The binder covered a mostly helical patch of an HTH cro/C1-type domain-containing protein from Alphaproteobacteria, where small and aliphatic side chains lay among glutamates and arginines. All structures and binding effects described here were computed, and none was measured.

Target: MKPQFVTTPSGEEMVLLSRADYDTLIDIAAEAEEDAADVAMFDARMADPEGREPLPQPVSEAILKQRVSLLKAIRLWRELGQQEVAAAAEISQGFLSDLENRKRKLTPDIARKLARVLDVPDRWLV

Starting binder, a nanobody (VHH): QVQLVETGGGLVQPGGSLRLSCTASGFDFSKSMMTWYRQAPGKQRELVAVITMNGSAINYTDSVRGRFTISRDNTKNMVYLQMNSLKPEDTAVYYCNVGKTGSWGQGTQVTVSS

Computed backbone of the complex, before any changes:
């Protein structure tokens, strides 16, 4: 994909793309919408200077290829069951399942608890 | 090969105390969450207590909260369950386990009877 940049007389920068490249970008954006919360957390982690160290490859692969939430990817990477993680975090297994399936918002307080339980830096989930 | 060996069970009167021990090998104990389960005759195995790899989080099922204490010693690869104020309903085989593994030890029998 090689975009061409043009500047209008008013100084606005514009980009020219082939129709094929445009359609590709739209398809990628549509697919990413399904995991918006996890994509946002993933992007924030990659933008963090202290977080420039990559996520473990199985975590990254689970998010990108299997479209699981970041929370679920980390739990599976740690090889931990929902029951044990939920018990240690003092939440119900159903509540954890809802968080992993994006049916409930991961609040900062719950995220810090889960990060401690999963033994990962808070910034991975907060 | 994961190996889990539970000890410390026995027969005790109501109100008594026991301390269970679990010796673990075959995995990186210091990076594993450890759990105690119990199974009474004719019932499903139930979670009793859980402790994270560094002890940062600990929780218990409601029926034992305040009476049981889970702890671990990462230098000896051991996890413990101190059981106080024992009741007849605590009668079960007790198992330790590591996370999602399908490996179980033989357990240790705890019987609380007058």
């Amino acid at each position: 994909m090689k975009p061409q940049f043009v500047t209008t007389p008013s100084g606005e920068e514009m980009v020219l793309l082939s129709r094929a490249d445009y359609d590709t970008l739209i398809d990628i954006a549509a697919e990413a919408e399904e995991d918006a919360a996890d994509v946002a957390m993933f992007d924030a982690r990659m933008a963090d200077p202290e977080g420039r160290e990559p996520l473990p490859q199985p975590v990254s692969e689970a998010i990108l290829k299997q479209r699981v939430s970041l929370l679920k990817a980390i739990r599976l990477w740690r090889e931990l069951g929902q029951q044990e993680v939920a018990a240690a975090a003092e939440i119900s297994q159903g509540f954890l399942s809802d968080l992993e399936n994006r049916k409930r918002k991961l609040t900062p307080d719950i995220a810090r608890k889960l990060a401690r339980v999963l033994d990962v830096p808070d910034r991975w989930l907060v | 090969q994961v190996q889990l060996v539970e000890t410390g069970g026995g027969l005790v009167q109501p109100g008594g105390s026991l301390r269970l021990s679990c010796t673990a090998s075959g995995f990186d104990f210091s990076k594993s969450m450890m759990t105690w389960y119990r199974q009474a005759p004719g019932k499903q195995r139930e979670l009793v207590a859980v402790i994270t790899m560094n002890g940062s989080a600990i929780n218990y099922t409601d029926s034992v909260r305040g009476r049981f204490t889970i702890s671990r010693d990462n230098t000896k690869n051991m996890v413990y369950l101190q059981m106080n104020s024992l009741k007849p309903e605590d009668t079960a085989v007790y198992y330790c386990n590591v996370g999602k593994t399908g490996s179980w030890g033989q357990g240790t029998q705890v019987t609380v009877s007058s």

Numbering runs sequentially along each chain, without an antibody scheme. At the start, the binder's CDR1 lay against target Leu80, Glu84 and Ala88, while CDR2 spanned Ala87 to Asp119 and CDR3 reached Glu79. In the framework, Tyr37 hydrogen-bonded to target Glu84, and Leu47 met Gln83 and Ala87. All replacements were made in the binder.

## Step 1

Arginine in place of Ser32, leucine in place of Met33 and threonine in place of Ile58 were predicted to impair binding. The variant could not be placed reliably on the target. Of these residues, only Met33 in CDR1 had been well engaged, with target Leu80, Glu84 and Ala88; branched leucine may have fitted less easily.

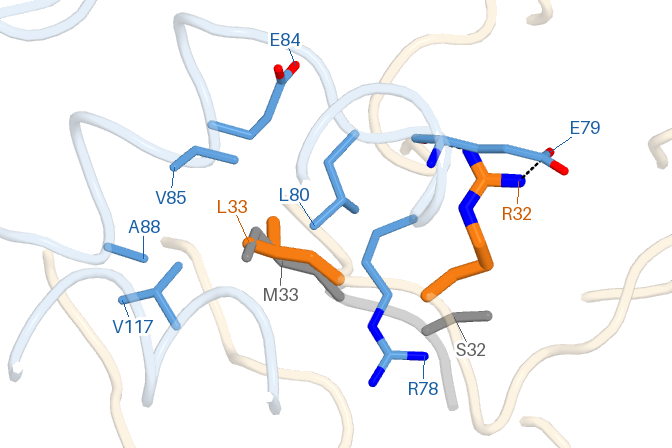
Leucine for Met33 and arginine for Ser32 near target Glu79, Leu80 and Glu84, with old side chains gray, new ones orange and target residues blue. Here and below, any dashes link polar atoms that lie close in one sampled model; the text counts only contacts that most of the models share.

## Step 2

With isoleucine in place of Val50, glutamate in place of Ile58 and valine in place of Gly99, predicted binding was weaker. No dependable complex emerged. Val50 in CDR2 had rested on target Ala87 and Ala88, where extra bulk may not have fitted, and glutamate could have been repelled by target Glu90.

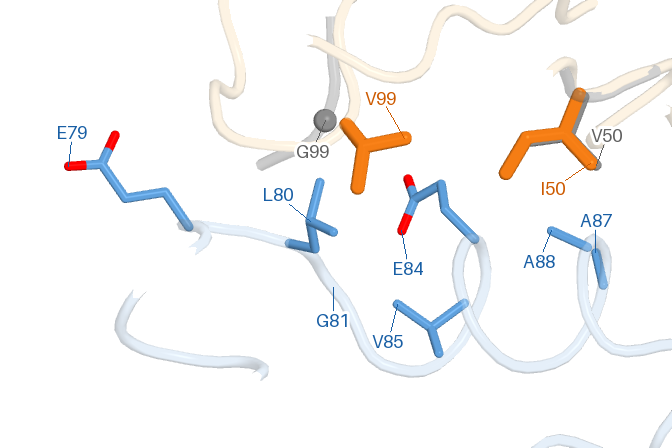
Isoleucine for Val50 and valine for Gly99, overlaid on the earlier pose, near target Leu80, Ala87 and Ala88.

## Step 3

Isoleucine in place of Met33, aspartate in place of Asn59 and asparagine in place of Gly99 made binding less likely, by the model. The new contacts were uncertain. Asn59 in CDR2 had hydrogen-bonded to the backbone of target Ala87; aspartate lacks its amide donor and would bring negative charge near target Glu90.

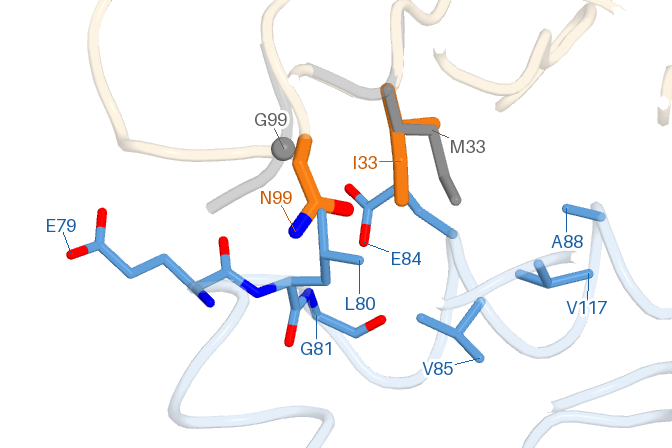
Isoleucine for Met33 and asparagine for Gly99, overlaid on the earlier pose, near target Leu80 and Glu84.

## Step 4

A variant with proline in place of Thr35, serine in place of Thr52 and proline in place of Ile58 was expected to be a weaker binder. Its position was unresolved. Serine lacks the methyl group of Thr52, which had met target Val117, and the prolines may have distorted the binder's strands.

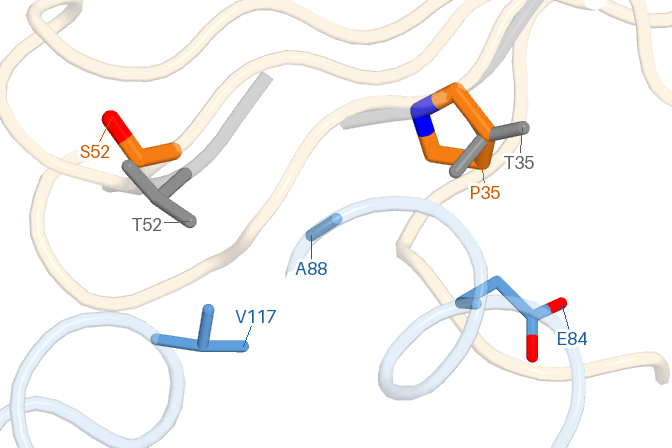
Serine for Thr52 and proline for Thr35, overlaid on the earlier pose, near target Glu84 and Val117.

## Step 5

Histidine in place of Met33 and tyrosine in place of Met53 were predicted to impair binding. The methionines had lain against target Leu80 and Asp119, respectively. Rigid rings may have followed this surface less well than flexible chains, though no trustworthy structure showed it.

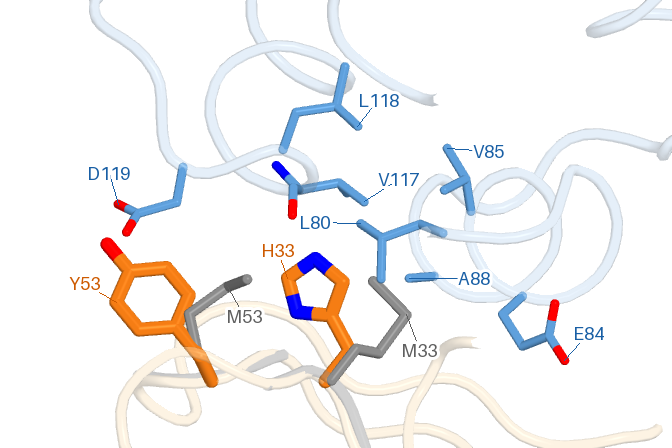
Histidine for Met33 and tyrosine for Met53, overlaid on the earlier pose, near target Leu80 and Asp119.

## Step 6

Serine in place of Thr35 and tyrosine in place of Gly99 gave weaker predicted binding. Both original residues had only grazed the target around Glu84, and the variant found no settled orientation. The contacts did not explain the loss.

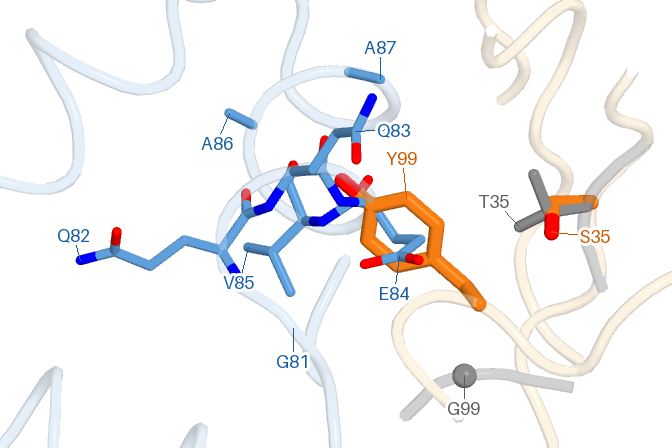
Tyrosine for Gly99 and serine for Thr35, overlaid on the earlier pose, near target Gly81 and Glu84.

## Step 7

With tyrosine in place of Met33, aspartate in place of Met53 and histidine in place of Lys100, the design was less likely to bind, by the model. Its placement was doubtful. Aspartate would face like-charged target Asp119, the lysine's charge beside target Glu79 was gone, and tyrosine may have crowded target Leu80.

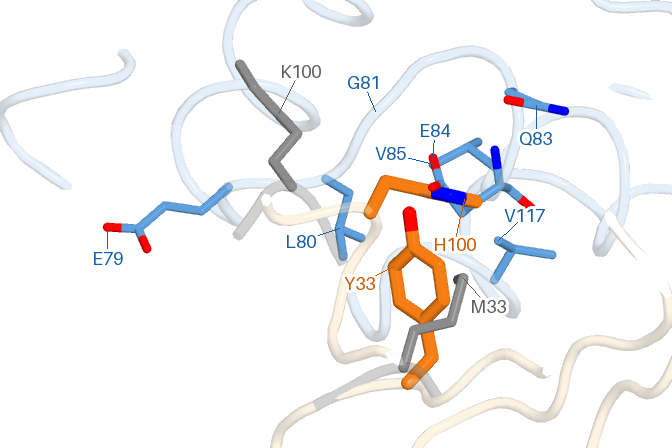
Tyrosine for Met33 and histidine for Lys100, overlaid on the earlier pose, near target Glu79 and Leu80.

## Step 8

Histidine in place of Ser32, isoleucine in place of Ala57 and threonine in place of Ile58 were predicted to improve binding. Ala57 in CDR2 had reached only target Ala88, whereas isoleucine extended to Arg116 and Val117, plausibly burying more nonpolar surface. His32 brushed target Arg78 and Glu79, and Thr58 made no lasting contact.

Elsewhere, Met33 traded target Ala88 for Val117 and Met53 gained target Leu118, while Tyr37 lost its hydrogen bond and Ser56 left target Arg116. All three replacements were carried forward.

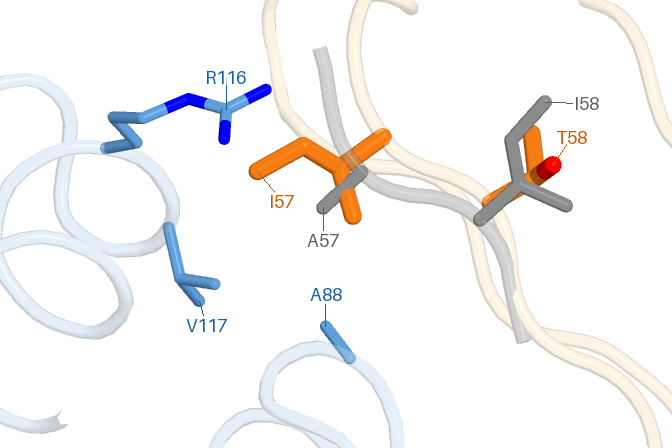
Isoleucine for Ala57 and threonine for Ile58, with target Ala88, Arg116 and Val117.

## Step 9

Threonine in place of Val98 and tyrosine in place of Gly99, both in CDR3, yielded a binder expected to be stronger than the best design so far. Both were kept. Where glycine had scarcely reached the target, the ring lay across Glu79, Leu80 and Gly81, and Thr98 came lightly against target Glu84. Tyrosine had been part of the loss in step 6, so its value probably depended on the accompanying residues.

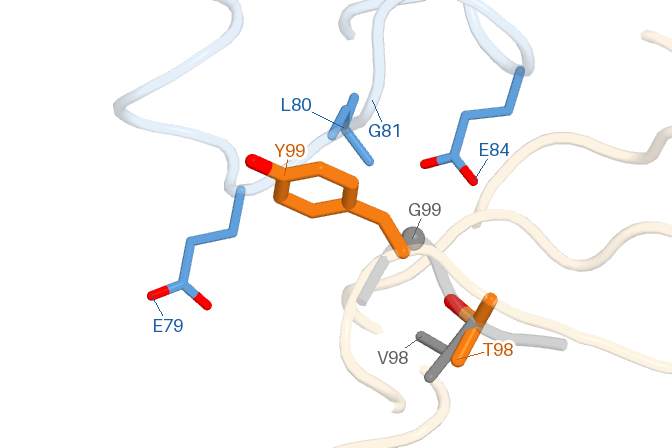
Tyrosine for Gly99 and threonine for Val98, with target Glu79, Leu80, Gly81 and Glu84.

## Step 10

Predicted binding was much weaker with histidine in place of Thr35, leucine in place of Met53 and histidine in place of Asn59. No credible complex formed. Met53 had spanned target Leu80, Leu118 and Asp119, perhaps beyond leucine's reach, and histidine may not have reproduced Asn59's hydrogen bond to target Ala87.

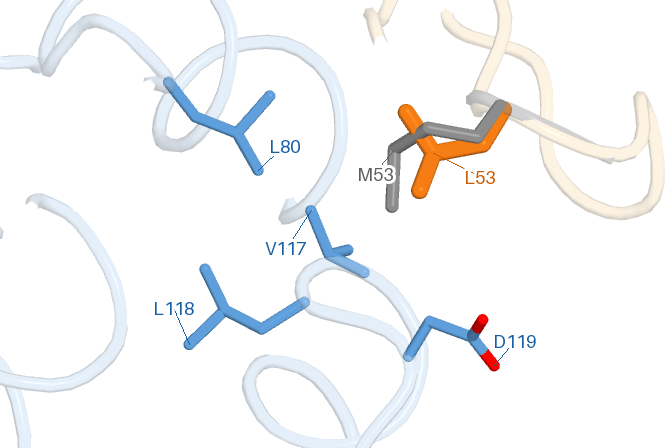
Leucine for Met53, overlaid on the earlier pose, near target Leu80, Leu118 and Asp119.

## Step 11

Threonine in place of Asp28, valine in place of Thr52 and isoleucine in place of Lys100 made binding more likely, by the model, and were carried forward. Valine kept threonine's shape and its contact with target Val117 while shedding the hydroxyl, which plausibly suited that nonpolar neighbour. Position 28 stayed out of the interface. Ile100 only skimmed target Glu79, so the gain came despite losing a salt bridge that Lys100 had by then formed there.

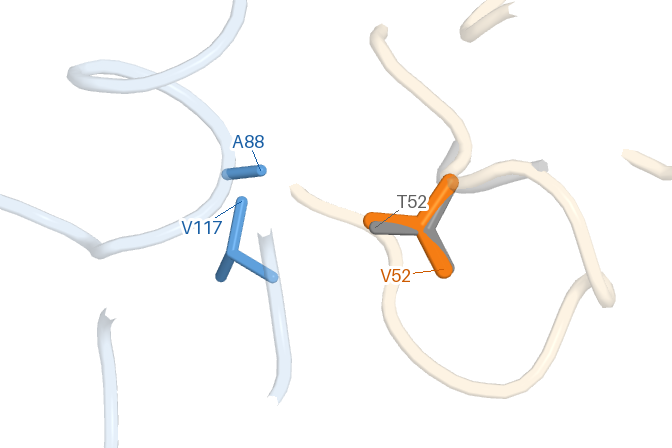
Valine for Thr52, with target Ala88 and Val117.

## Step 12

Arginine in place of Thr35, tyrosine in place of Val50 and histidine in place of Thr98 were predicted to impair binding severely. The variant could not be positioned with confidence. Val50 had sat against target Glu84, Ala87 and Ala88, with both threonines at the edge of Glu84, so larger side chains probably overfilled this space.

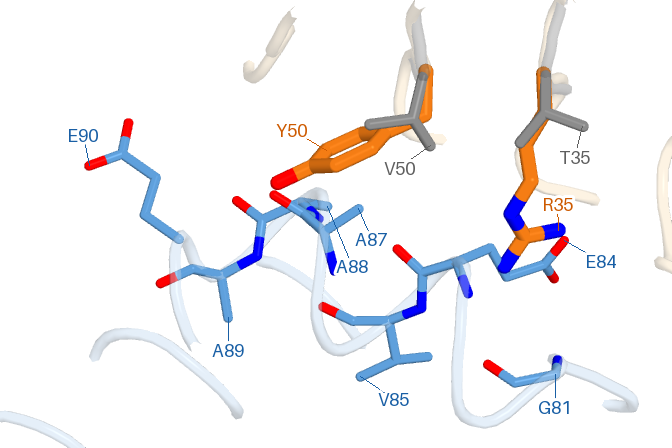
Tyrosine for Val50 and arginine for Thr35, overlaid on the earlier pose, near target Glu84, Ala87 and Ala88.

## Step 13

With serine in place of Thr98 and leucine in place of Tyr99, the binder was expected to be far weaker. Its contacts were unresolved. Thr98 had been marginal, which suggested that losing the flat ring over target Glu79, Leu80 and Gly81 mattered more.

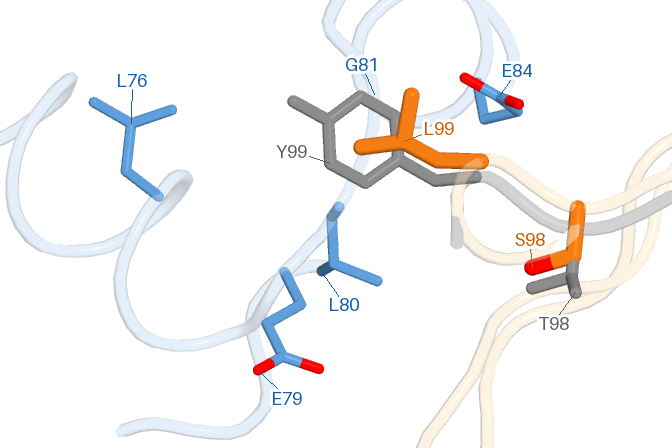
Leucine for Tyr99 and serine for Thr98, with target Glu79, Leu80, Gly81 and Glu84.

## Step 14

Serine in place of Thr35 and glycine in place of Ser56 left predicted binding about the same, and neither was kept. Position 35 still grazed target Glu84, and position 56 remained free. Tyr37 regained its hydrogen bond to target Glu84 and Asn59 settled against target Ala87, but Met33 left target Val117 and Leu47 left Ala87, shifts that may have cancelled out.

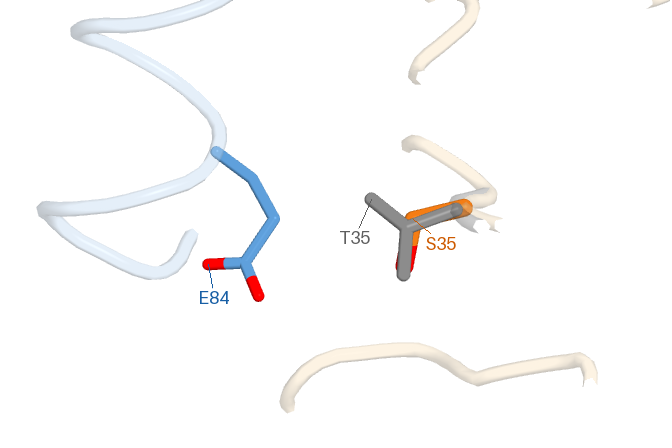
Serine for Thr35, with target Glu84.

## Step 15

Aspartate in place of Asn59 and leucine in place of Tyr99 made the design far less likely to bind, by the model. No reliable arrangement was found. The pair removed both the amide that bonded to target Ala87 and the ring over target Leu80, and either loss could have been responsible.

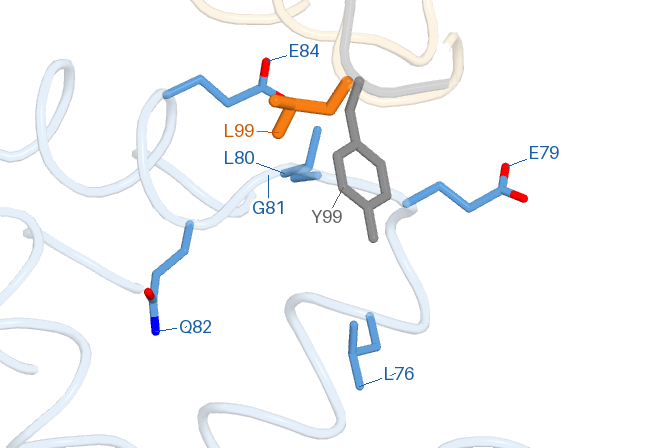
Leucine for Tyr99, overlaid on the earlier pose, near target Glu79, Leu80 and Gly81.

## Step 16

Glutamine in place of His32, tyrosine in place of Met53 and phenylalanine in place of Ile57 gave much weaker predicted binding. The complex was poorly defined. His32 had rested on target Glu79, Met53 on Leu80, and Ile57 on Arg116 and Val117; two new rings in CDR2 may have been too bulky.

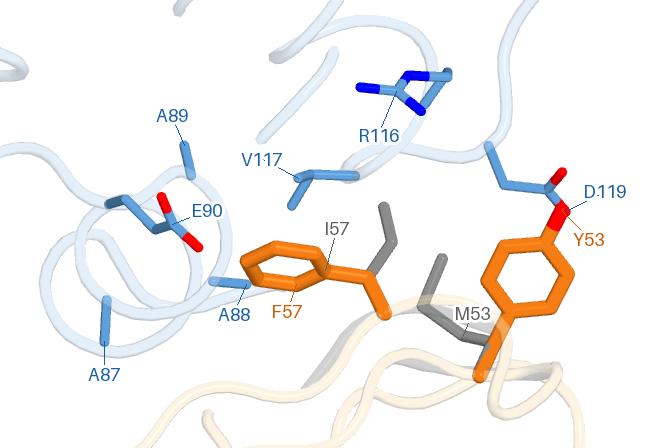
Tyrosine for Met53 and phenylalanine for Ile57, overlaid on the earlier pose, near target Arg116, Val117 and Asp119.

## Step 17

Isoleucine in place of each of Lys31, Val50 and Tyr99 was predicted to impair binding greatly. The variant's placement was unreliable. Lys31 had been peripheral, near target Arg78, so likelier causes were crowding at target Ala87 and Ala88 or the missing ring over Leu80.

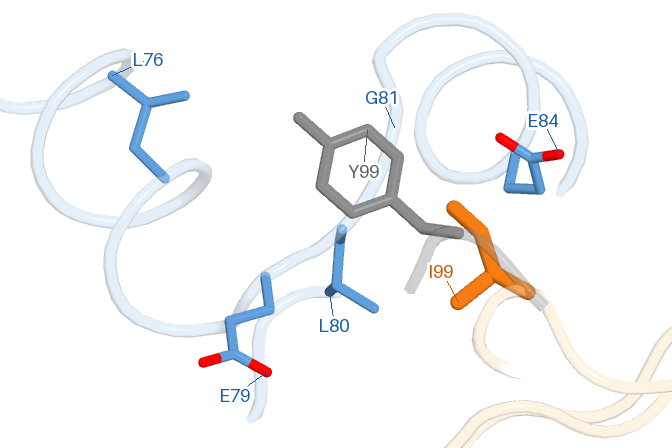
Isoleucine for Tyr99, with target Glu79, Leu80 and Gly81.

## Step 18

A design with aspartate in place of Lys31, isoleucine in place of Met33 and leucine in place of Val52 was expected to be a much weaker binder. It adopted no convincing position. Met33 had stretched across target Leu80, Glu84, Val85 and Val117, which shorter isoleucine probably could not match, and leucine may have crowded Val117.

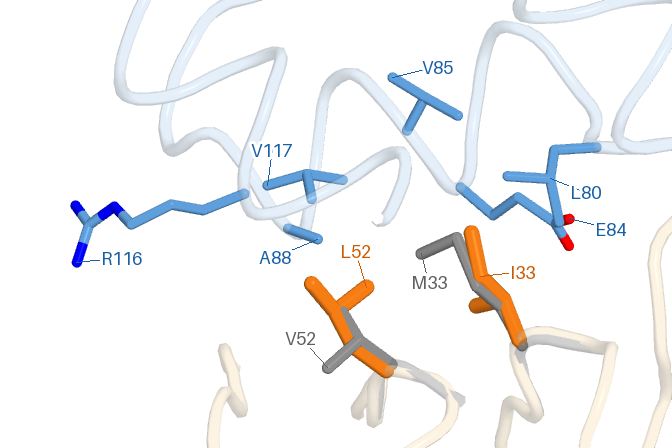
Isoleucine for Met33 and leucine for Val52, overlaid on the earlier pose, near target Leu80, Val85 and Val117.

## The final design

The best design came from step 11 and combined the replacements of steps 8, 9 and 11. Its predicted binding was far stronger than that of the starting nanobody, although its interface was modelled with only moderate confidence.

Final sequence: QVQLVETGGGLVQPGGSLRLSCTASGFTFSKHMMTWYRQAPGKQRELVAVIVMNGSITNYTDSVRGRFTISRDNTKNMVYLQMNSLKPEDTAVYYCNTYITGSWGQGTQVTVSS

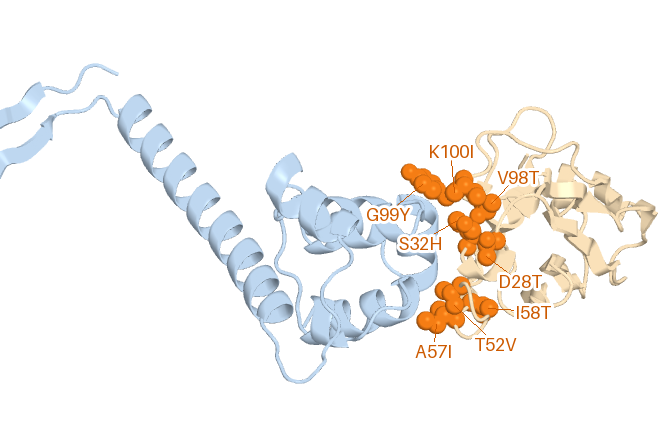
The final complex, with the target pale blue, the binder pale orange and side chains differing from the start as orange spheres.

## What the predictions favored

The predictions favored a largely nonpolar binder face: flexible methionines at 33 and 53 against target Leu80, compact valine at 50 over target Ala87 and Ala88, and Val52 and Ile57 against target Val117. Tyr99 covered target Glu79 to Gly81, with His32 also beside Glu79. Hydrogen bonds ran from Asn59 to the backbone of target Ala87 and from framework Tyr37 to target Gln83, while Leu47 lay against Ala87. A salt bridge from position 100 was dispensable.

Variants fared worse when they replaced either methionine or Asn59, enlarged position 50, put proline or a large residue at 35, or exchanged Tyr99 for an aliphatic side chain. Because replacements always came in groups, these preferences remained inferences about individual positions.